How does a small helical protein hold on to a surface that mixes oily side chains, polar backbone groups and scattered charges? It has to cover the first while accommodating the rest. That is the problem posed by our site on RuvC, a crossover junction endodeoxyribonuclease from Cyanobacteriota.

The target sequence: MGNLVNVAQARGVIVLVLNQHNIEPIEFSPPQIKQALTGHGNADKSDVQEAVKRELSLDHIPRPDDAADAIAAALTCWLIA

The starting minibinder: QSLIARVAVELTQELAAHSSGSSAEEIFDFVIDFIEDKIEEAEEDEDEDDDDVEELKAILLAVKILRRAARRGHPKYALSFLATMLLDLLSSN

The two are predicted to dock like this:
């Protein structure tokens, strides 16, 4: 119960901050991320991960997989913007 | 409640308290400083899960990339994605 109230309050705060800047949330679809990072909307996950590693000059693909996906989405924002 | 969820909740509360009138760059600088402090705290806490700390470091890298997008002249796009990331982190817990 306490965790649910804190989460709901946090979501309300995020919405308020977005409204203060006149912004709607953006999400990128998997094909959009794939197209932006590899040039191919049908690329597989390993192709995307290698593109992330190459673009950022990393020694290894970031772990865990969910974190690597977040970085890929952020790079997509950088490239499309 | 996971480290990631606690950080996400605390960060959004601090943004509510301190973001009025802030530029996109000021918001990103604050978020990055906040996450860096939480990583440092978590690395010193024997009870924190190493996998959660690594995830928080990866999120920090993603936020730093978004700050570069904001500096490139796309602050609203970068802020919108930052908000989407926070909403996703809150939803997964």
């Amino acid at each position: 119960m306490g965790n649910l109230v804190n989460v709901a309050q946090a979501r309300g705060v995020i919405v308020l901050v977005l409204n203060q800047h006149n912004i709607e949330p953006i999400e990128f679809s998997p094909p959009q991320i794939k197209q932006a990072l590899t040039g191919h909307g049908n690329a597989d996950k390993s192709d995307v991960q290698e593109a992330v590693k190459r673009e950022l000059s990393l020694d290894h693909i970031p772990r865990p997989d969910d974190a690597a996906d977040a970085i890929a989405a952020a790079l997509t924002c950088w490239l499309i913007a | 409640q996971s480290l990631i969820a606690r950080v996400a909740v605390e960060l959004t509360q601090e943004l509510a308290a301190h973001s009025s009138g802030s530029s996109a760059e000021e918001i990103f600088d604050f978020v990055i400083d906040f996450i860096e402090d939480k990583i440092e705290e978590a690395e010193e806490d024997e009870d924190e899960d190493d996998d959660d700390v690594e995830e928080l470091k990866a999120i920090l890298l993603a936020v730093k990339i978004l700050r570069r997008a904001a500096r490139r002249g796309h602050p609203k796009y970068a802020l919108s994605f930052l908000a989407t990331m926070l909403l996703d982190l809150l939803s997964s817990n």

All structures and outcomes here come from prediction, so real binding may differ. Each round makes swaps in the reference, our best binder so far.

## Round 1: Ile65 and Ser80

I65M with S80M underperforms badly in silico. In the reference, Ile65 on binder helix 3 rests against target Leu56 and Ala74, while Ser80 on helix 4 hydrogen-bonds to the backbone of target Glu24 and Ile26. The variant has no reliable placement. Methionine cannot replace serine's hydroxyl, but either swap could be responsible.

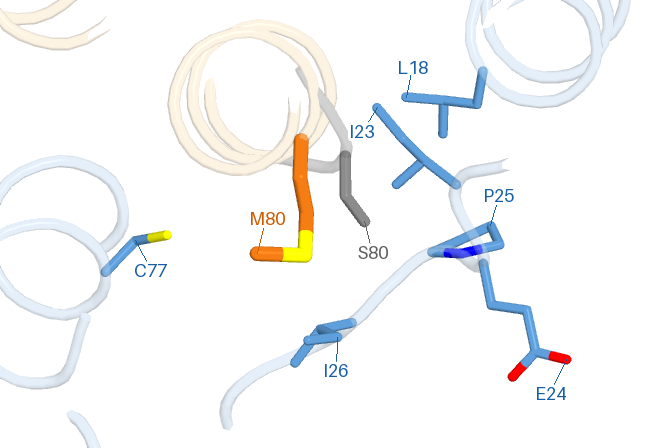
S80M near target Glu24, Pro25 and Ile26, with the old side chain gray, the new orange and target residues blue. These views use one predicted model apiece and draw its polar contacts as dashes; only those that persist from model to model count as bonds in the text.

## Round 2: Ser80

S80D alone is inferior by the score, and its docking is uncertain. Backbone carbonyls accept hydrogen bonds, which serine can donate and charged aspartate cannot, so the target loop may be a poor home for this acid.

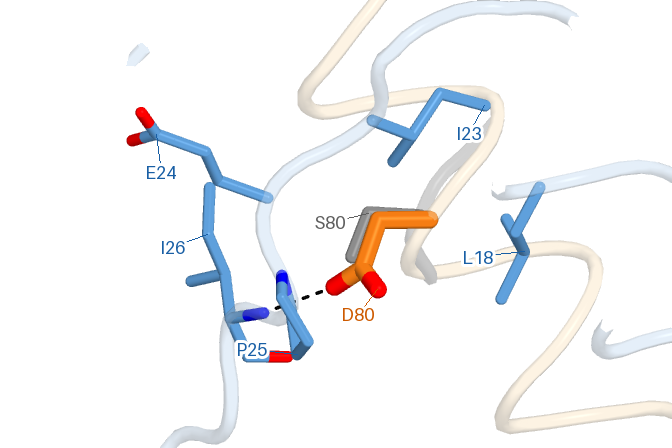
S80D beside target Glu24, Pro25 and Ile26.

## Round 3: Glu54 and Glu55

Together, E54W and E55M underperform in silico. On helix 3, Glu54 grazes target Arg63 and Glu55 leans on Pro64. Now tryptophan meets target His60, and methionine covers Pro64, Asp66 and Ala67. Binder Asp51 gains a salt bridge to target Arg63, but binder Leu61 loses target Ile71, and helix 4 sheds contacts too. Perhaps gains at the rim cost central packing.

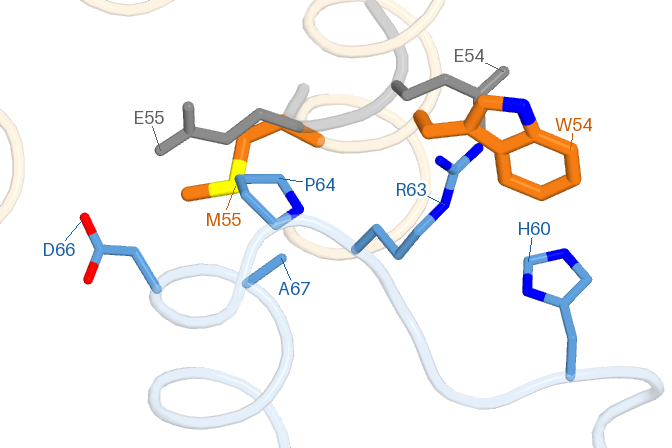
E54W and E55M near target His60, Arg63, Pro64 and Asp66.

## Round 4: Ala62 and Arg72

A62D with R72F is far inferior by the score, with no dependable complex. On helix 3, Ala62 ordinarily touches target Ile71, and Arg72 lies against target Trp78, hydrogen-bonding to its backbone. Burying a charge or losing that bond could each be costly.

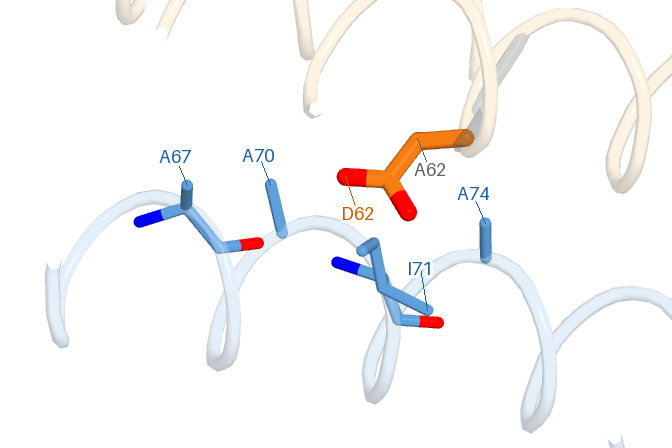
A62D overlaid on the reference pose, near target Ala70 and Ile71.

## Round 5: Phe81 and Thr84

F81V with T84N outperforms the reference in silico and replaces it. On helix 4, valine keeps phenylalanine's contacts with target Phe28 and Ala73, trading Ala74 for Cys77. Asparagine retains threonine's hydrogen bond to the target Ile26 backbone but packs less. Binder Ala62 and Ala69 now reach target Ala70 and Cys77, respectively. Losing the ring may let the helices settle closer, though we cannot separate the swaps.

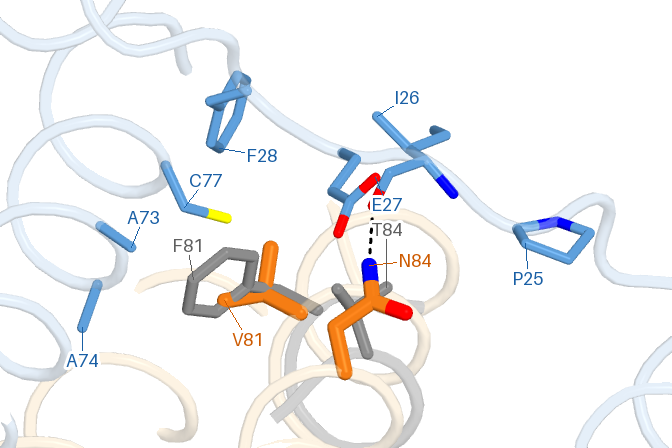
F81V and T84N with target Ile26, Phe28, Ala73 and Cys77.

## Round 6: Ser80

By the score, S80N is inferior. Serine here hydrogen-bonds to the target Ile26 backbone; asparagine bonds to both Glu24 and Ile26, with the same packing partners. The contacts do not explain the decline. Every replacement tried here is larger than serine, so space may be limiting.

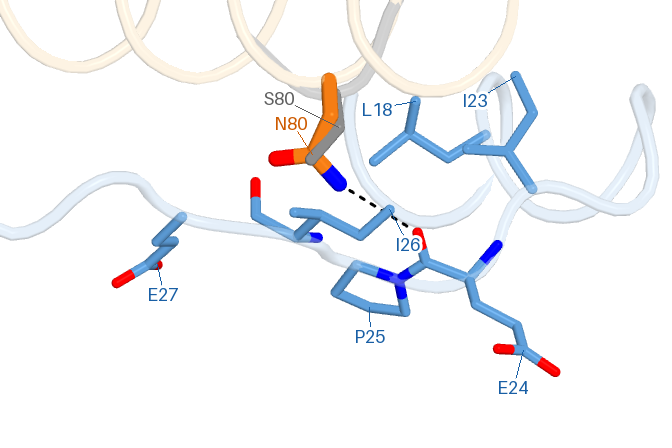
S80N alongside target Glu24, Pro25 and Ile26.

## Round 7: Ser22 and Ala69

S22Y with A69Y underperforms severely in silico, leaving the binder's position unresolved. The backbone of Ser22, in a binder loop, bonds to target His21, while Ala69 on helix 3 nestles against target Cys77 and Trp78. Either site may lack room for a ring.

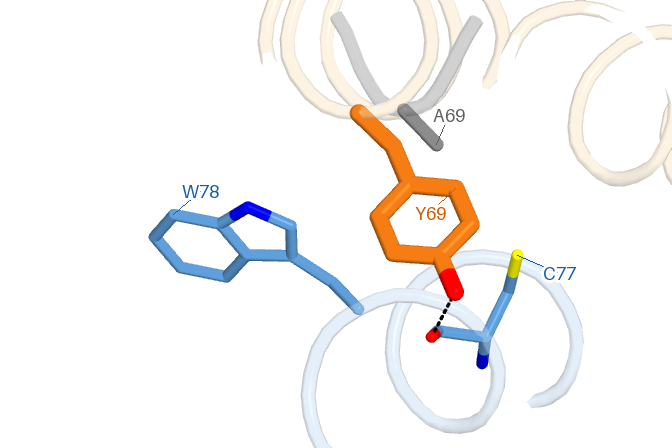
A69Y next to target Cys77 and Trp78.

## Round 8: Ser23 and Met85

S23K with M85L is superior by the score, and both carry forward. Loop position 23 only brushes target His21 either way. On helix 4, leucine largely withdraws from target Ala70, which methionine contacted. Binder Val81 and Asn84 now pack against target Ile26. Binder Ser80 and Asn84 lose their side-chain bonds to it, while Ser80 gains a backbone-to-backbone bond. The benefit may lie in this reseating.

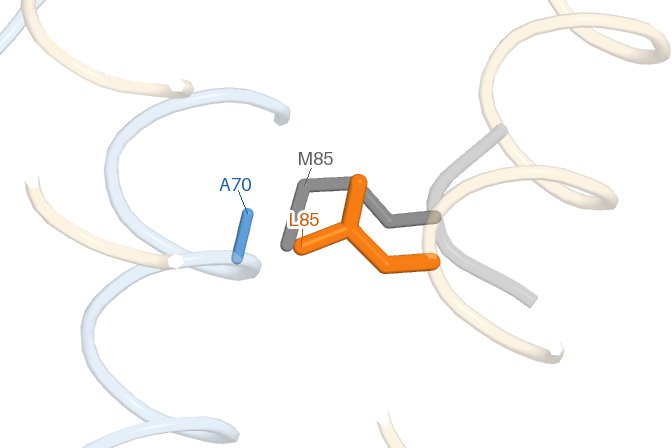
M85L opposite target Ala70.

## Round 9: Ala58

A58G outperforms in silico and becomes the reference. Alanine on helix 3 presses against target Ala67; glycine just skims Ala67 and Ile71. Glycine usually destabilizes helices, and binder Glu55 now sits near the like-charged target Asp66. One plausible reading is that removing the methyl permits a closer approach.

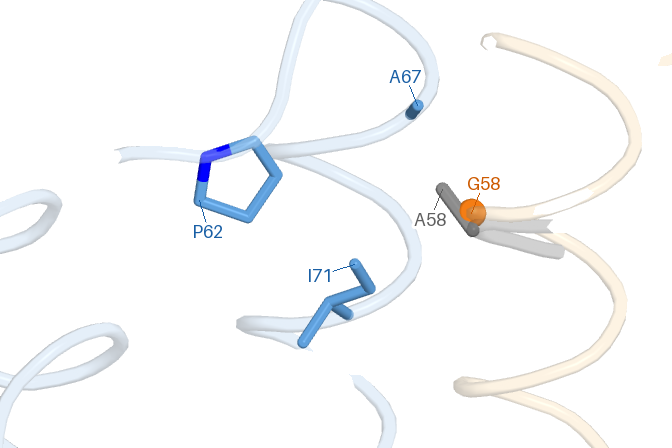
A58G near target Ala67 and Ile71.

## Round 10: Leu85

L85I is inferior by the score. Isoleucine restores the packing on target Ala70 that methionine had and leucine mostly lacks. That contact apparently offers little, and isoleucine's branch near the backbone may suit the helix less well.

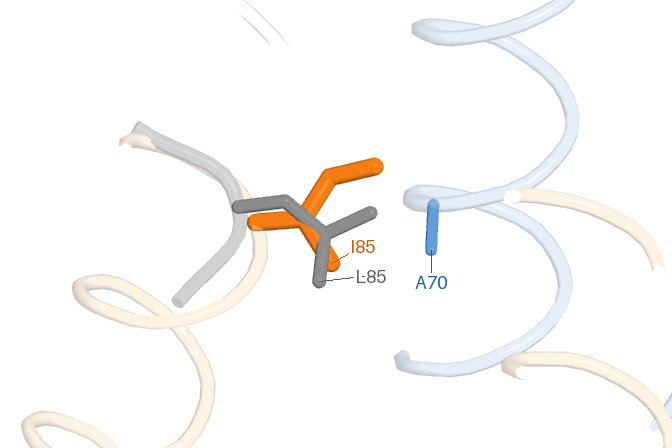
L85I facing target Ala70.

## Round 11: Ala62 and Ile65

In silico, A62V with I65Y underperforms by a wide margin, and no trustworthy arrangement emerges. Binder Ala62 fits against target Ala70 and Ile71, and binder Ile65 against Leu56 and Ala74. Both swaps add bulk, which may crowd helix 3 off the target.

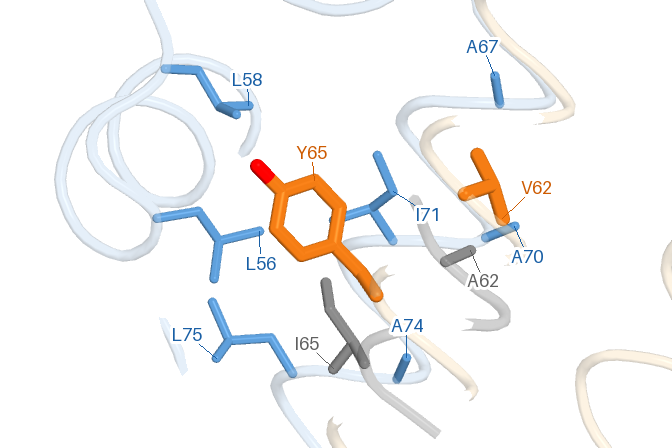
A62V and I65Y among target Leu56, Ala70, Ile71 and Ala74.

## Round 12: Ser19 and Ala62

S19G with A62I is much inferior by the score, and the docking is doubtful. Ser19, in a binder loop, scarcely reaches target Val17 and Gln20. Crowding of target Ala70 and Ile71 by isoleucine seems the likelier cause, though glycine could also loosen the loop.

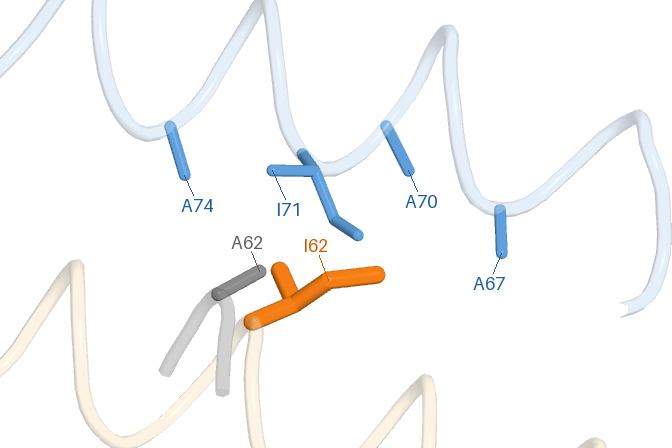
A62I beside target Ala70 and Ile71.

## Round 13: Glu54 and Leu66

E54Q with L66K underperforms heavily in silico, without a credible binding mode. Binder Glu54 is peripheral, near target Arg63, whereas Leu66 on helix 3 covers target Ala74 and Cys77. Placing lysine's charge on that nonpolar patch is the stronger suspect.

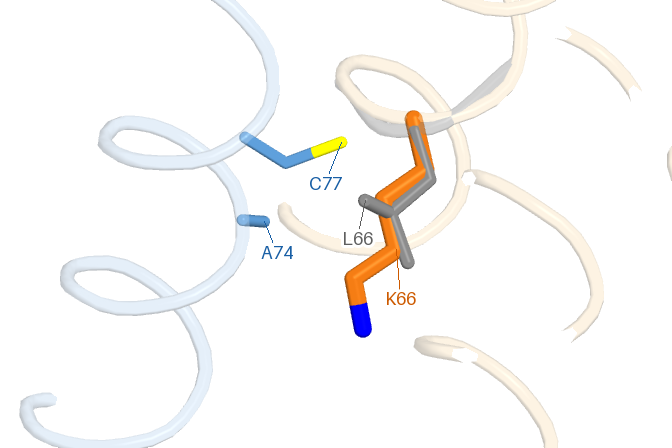
L66K superimposed on the reference pose, by target Ala74 and Cys77.

## Round 14: Ile27 and Leu61

I27L with L61Q is about level by the score, so the reference stands. Position 27 on helix 2 stays at the fringe of target Val17 and His21. Glutamine on helix 3 keeps leucine's contact with target Ile71, suggesting that its methylene groups can do similar work.

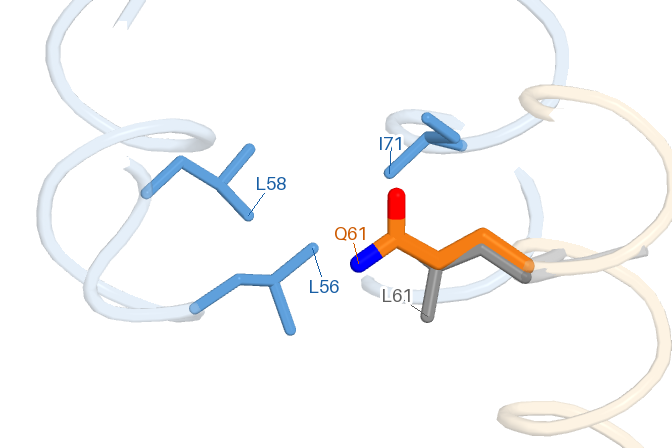
L61Q near target Leu56, Leu58 and Ile71.

## Round 15: Ala62 and Leu87

A62N with L87E is markedly inferior by the score, and its placement is unreliable. Asparagine brings polar bulk toward target Ala70 and Ile71. On helix 4, Leu87 contacts target Arg11, Ile14 and Pro25; glutamate might pair with the arginine but would poorly cover the other two.

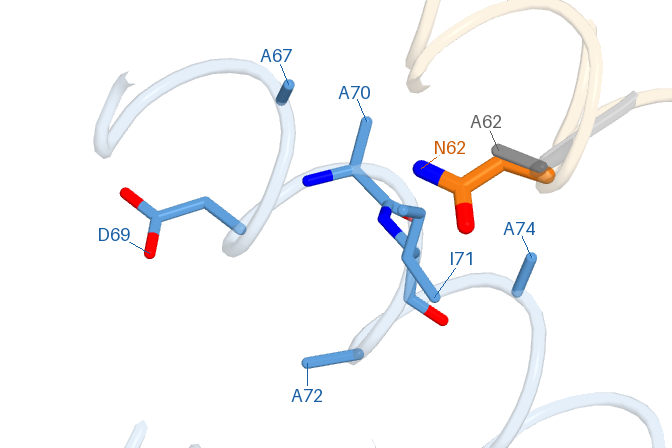
A62N laid onto the reference pose, near target Ala70 and Ile71.

## Round 16: Thr12 and Ala24

T12A with A24I outperforms the reference in silico, and both are kept. On helix 1, alanine retains threonine's contact with target Ala10 but gives up Ile14. On helix 2, isoleucine packs against target His21, which alanine hardly reached. The hydrogen bond to His21 passes from binder Ser22 to Lys76. Better coverage of this histidine may help, but neither swap is tested alone.

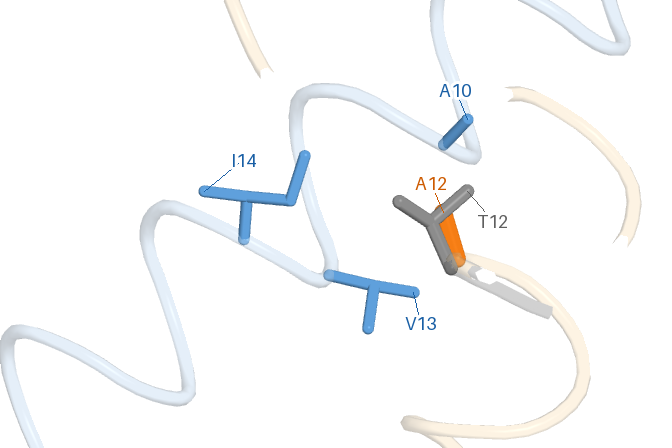
T12A near target Ala10, Val13 and Ile14.

## What the target wants

The best design comes from round 16 and carries T12A, S23K, A24I, A58G, F81V, T84N and M85L. It is far superior to the start by the score, with a confidently predicted interface.

Its sequence: QSLIARVAVELAQELAAHSSGSKIEEIFDFVIDFIEDKIEEAEEDEDEDDDDVEELKGILLAVKILRRAARRGHPKYALSVLANLLLDLLSSN

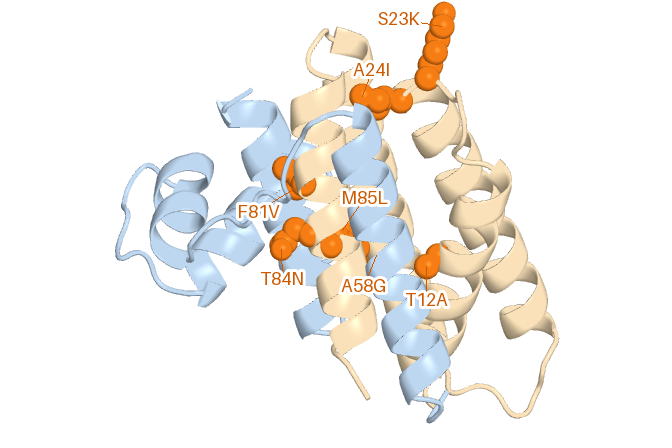
The final complex, target pale blue and binder pale orange, with side chains changed from the start as orange spheres.

The predictions favor a close, largely nonpolar fit. On binder helix 3, that means glycine at 58, alanine at 62 and 69, and aliphatic Ile65 and Leu66 over the target surface around Ala74, with Arg72 bonding to target Trp78. On helix 4, they favor small, polar Ser80 against the target's loop backbone, Val81 with Asn84 beside it, leucine over isoleucine at 85, and Leu87 covering target Ile14. Binder Ile24 and Lys76 engage target His21.

They disfavor enlarging binder position 80. Bulk at 62, 65 or 69 and charge at 66 or 87 also look risky, although that evidence comes only from paired swaps. Leave room for the helices to settle, because added contact alone does not ensure better predicted binding.